# Designing a minibinder for a putative Moraxella thioesterase

The target is a putative thioesterase domain-containing protein from Moraxella, possibly represented here by a single domain.

Target sequence: MMKPLSYFLDRIPAASSLDIRVLEHDASCVRLLLPYQGNTNHHQTMFGGSLSLATTLAGWAILYENVPKVDGNIVIKSSQMRYLAPAPSDVEVVAELDDMDCQSVKEAFERFGRARVNVVCRLYCDQKDVGHFSGIYVAIKPNDTHQ

Starting binder sequence: MSRSEKREKLKKLFIRARAQGLTEAEAKQFVLFEGEELYPEALAAFSNAELNEAIRRWMRELQ

This is the structural model for those sequences.
Amino acid sequence: MMKPLSYFLDRIPAASSLDIRVLEHDASCVRLLLPYQGNTNHHQTMFGGSLSLATTLAGWAILYENVPKVDGNIVIKSSQMRYLAPAPSDVEVVAELDDMDCQSVKEAFERFGRARVNVVCRLYCDQKDVGHFSGIYVAIKPNDTHQ
Amino acid sequence: MSRSEKREKLKKLFIRARAQGLTEAEAKQFVLFEGEELYPEALAAFSNAELNEAIRRWMRELQ
Repeated sequence: MMKPLSYFLDRIPAASSLDIRVLEHDASCVRLLLPYQGNTNHHQTMFGGSLSLATTLAGWAILYENVPKVDGNIVIKSSQMRYLAPAPSDVEVVAELDDMDCQSVKEAFERFGRARVNVVCRLYCDQKDVGHFSGIYVAIKPNDTHQ
Repeated sequence: MSRSEKREKLKKLFIRARAQGLTEAEAKQFVLFEGEELYPEALAAFSNAELNEAIRRWMRELQ
């Protein structure tokens, strides 16, 4: 009944176009790889749009890991991205939720059919912090009469 | 409204949720959804980490 994370990621052409890969995923952490190849700007560093897309997907993914019954009905309401340094090679994107947030979204989704969370992502290039992302996401249970 | 007054608005929502029998986790969601409707500037003034820390303090105070 519940679809794996890969089902949704495989159906997002933008993620495929950037060759984004999942390195690890569970309720507390999602780690994505954004390859440098195919995602450069003309200054030979990572394109900011690719970084923003990857962090948006990581935030989406970690909320899905906590409420897989959402069946993909997750939307981002707002986000902020801060670029701290140029990224001249592959970037790892890390989304994390602490225990309070994990518990909060799971309980609320079960009780109320919706949950709201602010997800923070960090971007690392050669283990150096190159950016911070913050996104506000909402998960809503699908309509039972939906076909 | 000062930062302290913004925090008090959110605290009152949290206390109201707890008084209705919501768990700590559910009460946070009540603050997030009701805060967005009633006090969007107050909700925006605090990072998620700051809100979580405030909730932990409020839970200790309510015991």

All structures and binding outcomes here are a computer model's predictions, not measurements.

## Helices 3 and 4 of the binder

What happens if the starting binder takes two aspartates, N48D/N52D? The design is predicted to bind more weakly. Both asparagines sit in helix 4 and hydrogen-bond to the target's D101, and N52 also bonds to the target's D98. Aspartate keeps their size but cannot donate a hydrogen bond, and its negative charge probably repels this acidic patch. The model finds no reliable placement for the design, and the starting binder remains the working design.

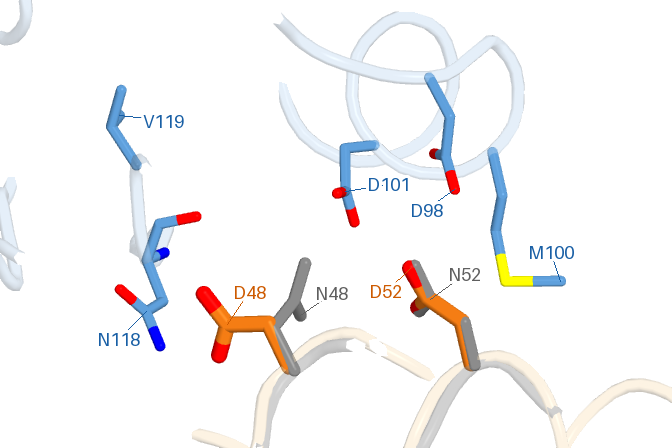
N48D/N52D laid onto the earlier pose near the target's D98, M100, D101 and N118, with old side chains gray, new ones orange and target residues blue. These views use one predicted model apiece and draw its polar contacts as dashes; the discussion ignores those that don't recur across predictions.

Suppose the pair is L43I/N48D instead? This design is also less likely to bind, by the model, and its position on the target is uncertain. L43, in helix 3, only grazes the target's R116, whereas N48 bonds to D101 and rests against the target's N118. N48D is common to both designs so far, which makes it a suspect, but neither tests it alone.

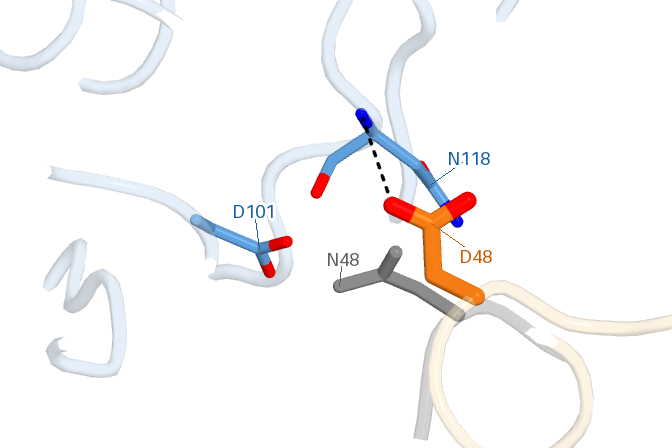
N48D beside the target's D101 and N118.

## The beginning of helix 2

Does it matter if a glutamate is shortened, as in E26D? The replacement is expected to hurt, and it is not kept. The binder's E26 lies along the target's E107, R111 and F112, forming a salt bridge with R111 despite the like charge of E107 nearby. Aspartate has the same charge with one methylene less, so it may fall short of R111 while still feeling the repulsion. That remains an inference, since the model cannot settle on a pose.

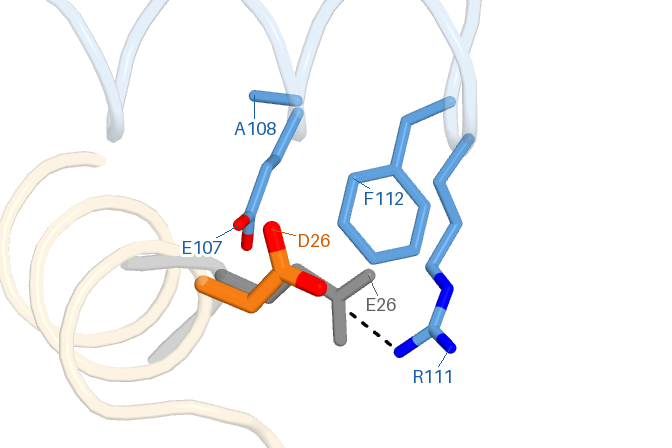
E26D among the target's E107, A108, R111 and F112.

What does a much larger side chain do next door, in A25F? The design is predicted to bind more tightly. The binder's A25 sits against Q103, S104 and E107 on a target helix, and its backbone hydrogen-bonds to S104. Phenylalanine preserves all of this and also reaches the target's M100. Methionine is a good partner for an aromatic ring, and covering more nonpolar surface probably explains the gain. A25F enters the working design.

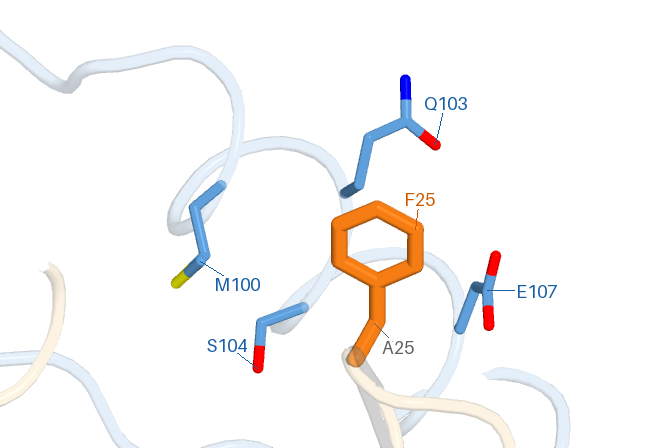
A25F with the target's M100, Q103, S104 and E107.

And if the preceding residue gives up its charge, with E24M? By the model, binding becomes more likely. The binder's E24 has no lasting contact with the target, but the flexible, nonpolar methionine settles against M100. A salt bridge between the binder's R56 and the target's D98 disappears, so the added hydrophobic contact, perhaps helped by removing an acid, seems to outweigh that loss. The working design now carries E24M/A25F.

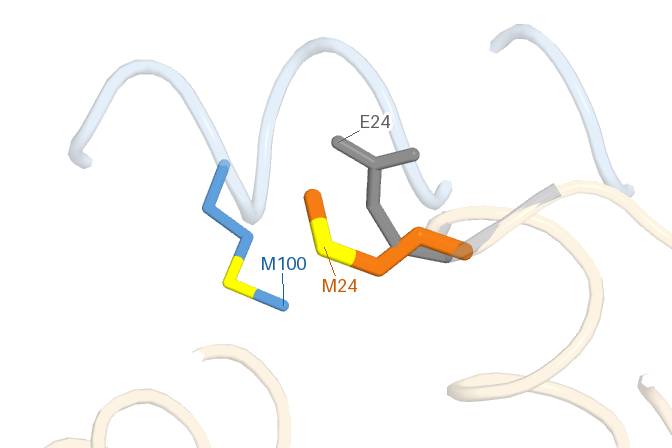
E24M next to the target's M100.

## Position 52 and its partners

How does N52D fare by itself? It is expected to hurt binding. In the working design, N52 touches the target's M100 and hydrogen-bonds to D101. Aspartate still touches M100, but loses the bond and brings a negative charge close to both D98 and D101. Elsewhere the binder's Q29 gains contact with S104 and its R56 leaves M100. Repulsion in place of a hydrogen bond is the likely cost, and N52 stays.

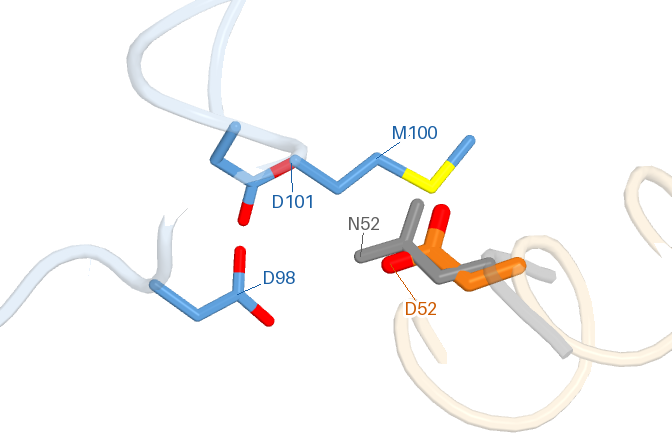
N52D facing the target's D98, M100 and D101.

What about the opposite charge, together with a tyrosine one turn along helix 4, in N52K/R56Y? Predicted binding is much weaker. Yet the lysine forms salt bridges with the target's D98 and D101, the tyrosine touches M100 as the arginine does, and the binder's K28 also reaches M100. These contacts do not explain the drop, and either replacement could be responsible. Both are dropped: drawing new salt bridges is no guarantee of a better prediction.

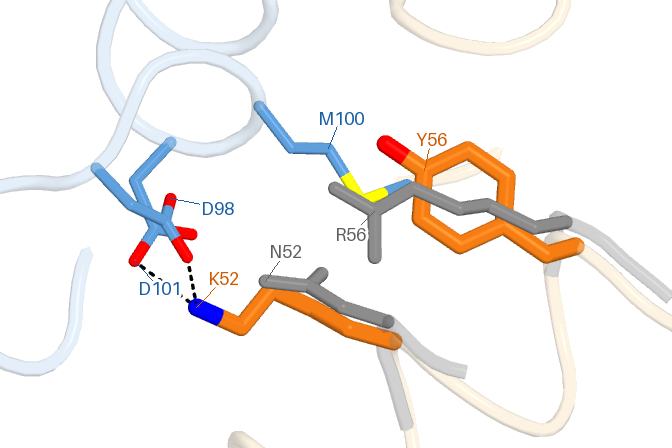
N52K/R56Y near the target's D98, M100 and D101.

Where does Q29A/N52Q leave the design? It is far less likely to bind, by the model, which offers no dependable pose. Q29, midway along the binder's helix 2, hydrogen-bonds to the target's S104 and to the backbone of R116, while touching A108 and A115. It thus links a target helix to a target strand, and alanine's side chain can make neither bond. Glutamine at 52 keeps an amide but may carry it out of register with D101. The two effects cannot be separated, and the working design is unchanged.

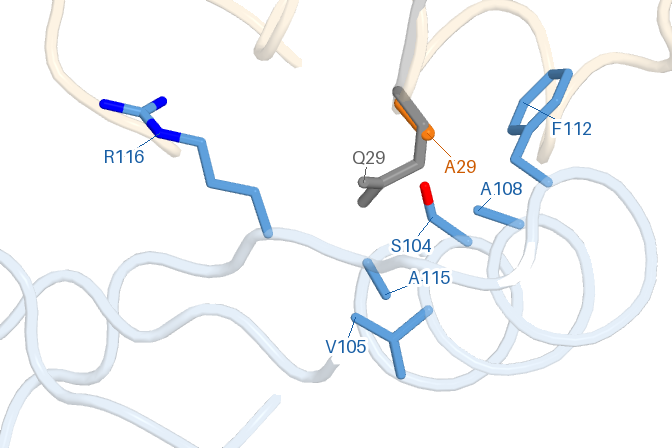
Q29A laid onto the earlier pose, with the target's S104, A108, A115 and R116.

## Around the target's R116

Does a polar residue in helix 3, L43Q, make a difference? The design is predicted to bind more weakly, so the leucine stays. Both side chains merely brush the target's R116, and the contacts offer no explanation. Leucine may help hold the binder's own helices together, a job that glutamine would do less well.

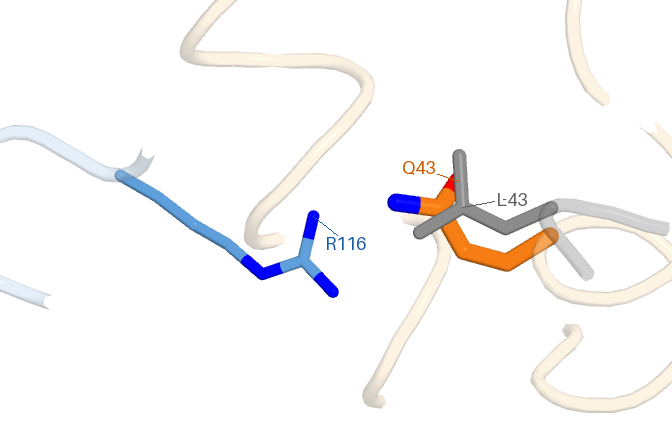
L43Q near the target's R116.

What comes of trading hydrophobic residues for others, in L32F/I55L? The pair is expected to hurt a great deal and is set aside. Position 32, in helix 2, lies against the target's R116 before and after, and position 55, in helix 4, stays against M100. With the partners unchanged, the cause is unclear. A bulkier ring or a differently branched chain could disturb the fit, but neither is tested alone.

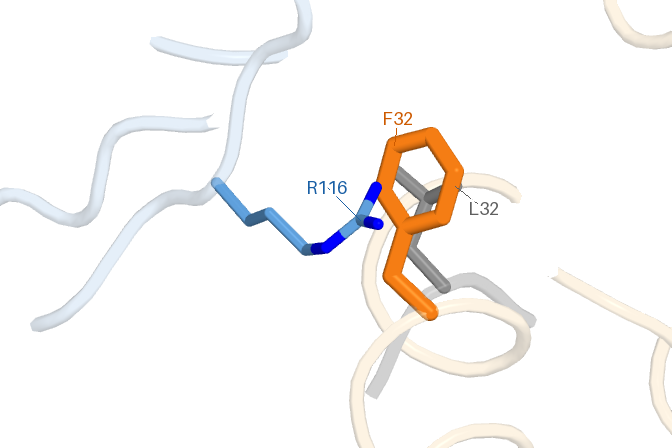
L32F against the target's R116.

## Helix 2 along the target's helix

How does the model respond to a larger ring, F25W? It predicts much weaker binding, and F25 is retained. Tryptophan meets the same target residues as phenylalanine, M100, Q103, S104 and E107, and the backbone bond to S104 survives. The contacts alone do not account for the result. One reading is that the site has room for a single ring, while the wider fused rings fit awkwardly.

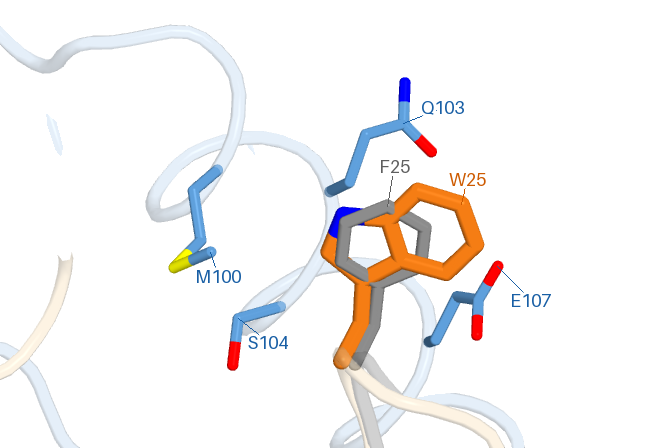
F25W among the target's M100, Q103, S104 and E107.

What of a tyrosine there, combined with a shorter amide, in F25Y/Q29N? This design is more likely to bind, by the model. Y25 keeps the contacts of phenylalanine. N29 loses touch with the target's A115 but remains against A108 and preserves the hydrogen bonds to S104 and the R116 backbone. Meanwhile the binder's K28 comes against M100 and S104, and its E36 against R116, suggesting that helix 2 seats more snugly. Neither replacement can take the credit alone, and both join E24M in the working design.

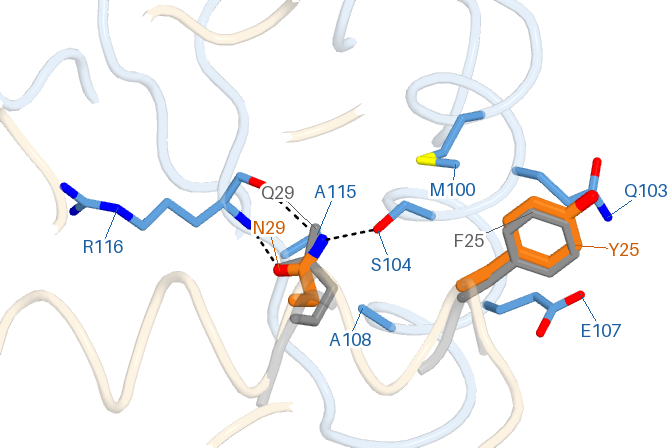
F25Y/Q29N with the target's M100, Q103, S104, E107, A108, A115 and R116.

With these new neighbors, how does E26D behave? The design is far less likely to bind, by the model, and again lacks a trustworthy pose. The binder's E26 still lies along E107, R111 and F112 and pairs with R111. Seeing the same direction in two backgrounds strengthens the inference that glutamate's length matters as well as its charge. E26 stays.

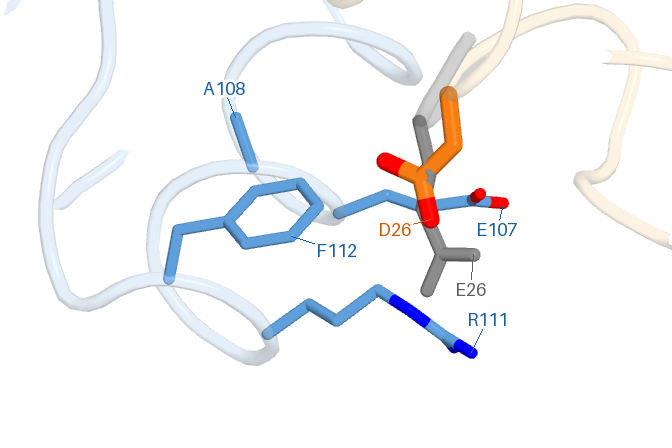
E26D beside the target's E107, A108, R111 and F112.

## Helix 4 at the acidic patch

What follows from putting histidine in helix 4, with N48H? Binding is predicted to weaken, so the replacement is not adopted. Like asparagine, histidine hydrogen-bonds to the target's D101 and touches N118. The visible difference lies elsewhere, as the binder's K28 loses contact with S104. The bulkier ring may shift the binder a little, so offering a hydrogen bond does not appear to be enough.

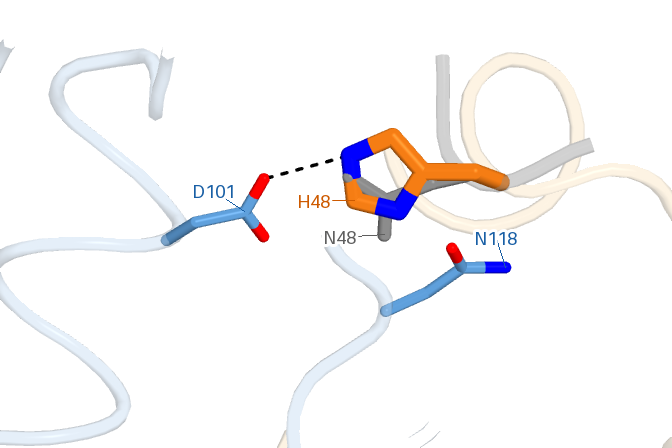
N48H with the target's D101 and N118.

And if the nearby amide is simply removed, in N52A? That is expected to hurt. Alanine still touches the target's M100, but the bonds that N52 makes to D98 and D101 in the working design are gone. The binder's N48 also leaves D101 and bonds to the side chain and backbone of N118. Since no charge is added, the result suggests that asparagine contributes something of its own, and it is kept.

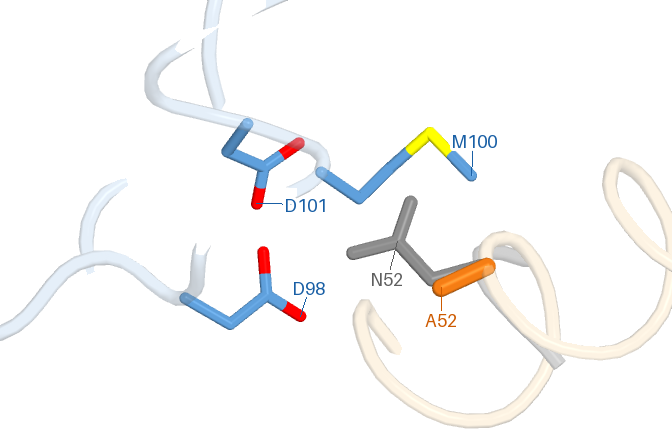
N52A near the target's D98, M100 and D101.

## The two ends of helix 2

How does the design fare with M24Y/E36R? It is predicted to bind much more weakly, and the model cannot place it with any certainty. The binder's E36 forms a salt bridge with the target's R116, so arginine would set one positive charge against another. Tyrosine at 24 also puts a rigid ring where a pliable chain meets M100. The charge reversal is a plausible cause, though it is not isolated, and neither replacement is kept.

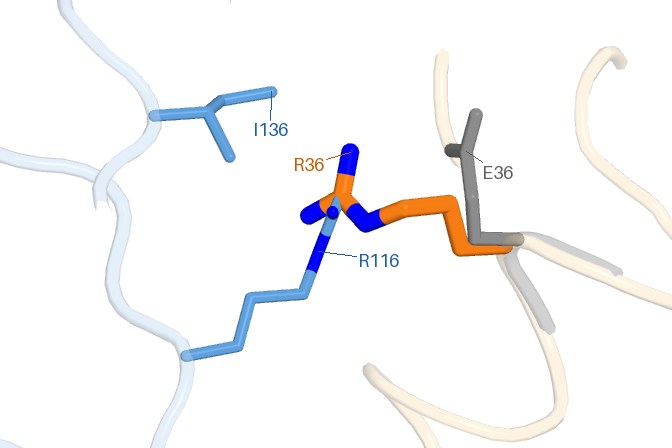
E36R laid onto the earlier pose, near the target's R116 and I136.

## What this target wants from a binder

The best design overall carries E24M/A25Y/Q29N relative to the start. It is predicted to bind much more tightly than the starting binder, and the model is confident of its interface.

Final binder sequence: MSRSEKREKLKKLFIRARAQGLTMYEAKNFVLFEGEELYPEALAAFSNAELNEAIRRWMRELQ

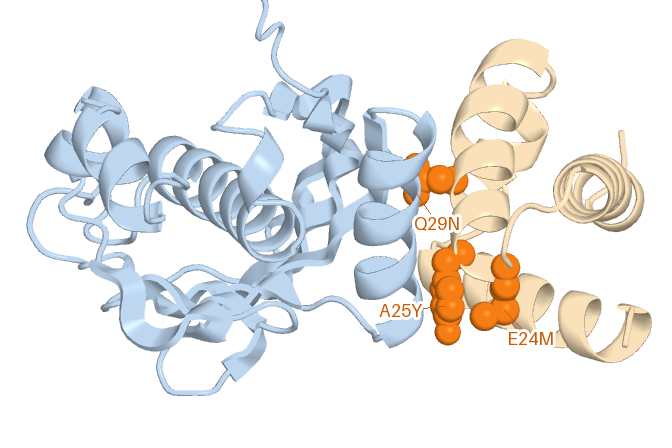
The whole final complex, with the target pale blue, the binder pale orange and the side chains that differ from the start as orange spheres.

The predictions favor nonpolar cover for the target's M100: methionine at binder position 24 and a single aromatic ring at 25, phenylalanine or tyrosine, with I55 alongside. They favor an amide at 29 that bonds to the target's S104 and R116 backbone, with asparagine in the best design. The binder's L22, L32 and F33 supply further contact with the target's F112 and the strand around R116, although none is varied alone.

Around these, the predictions favor glutamates at binder positions 26 and 36 to meet the target's R111 and R116, asparagines at 48 and 52 for the acidic D98 and D101 patch, and leucine at 43. They argue against acids facing that patch, histidine at 48, alanine at 52, a shorter acid at 26 and tryptophan at 25. Lysine at 52, alanine at 29 and arginine at 36 also call for caution, though each appears only alongside another replacement.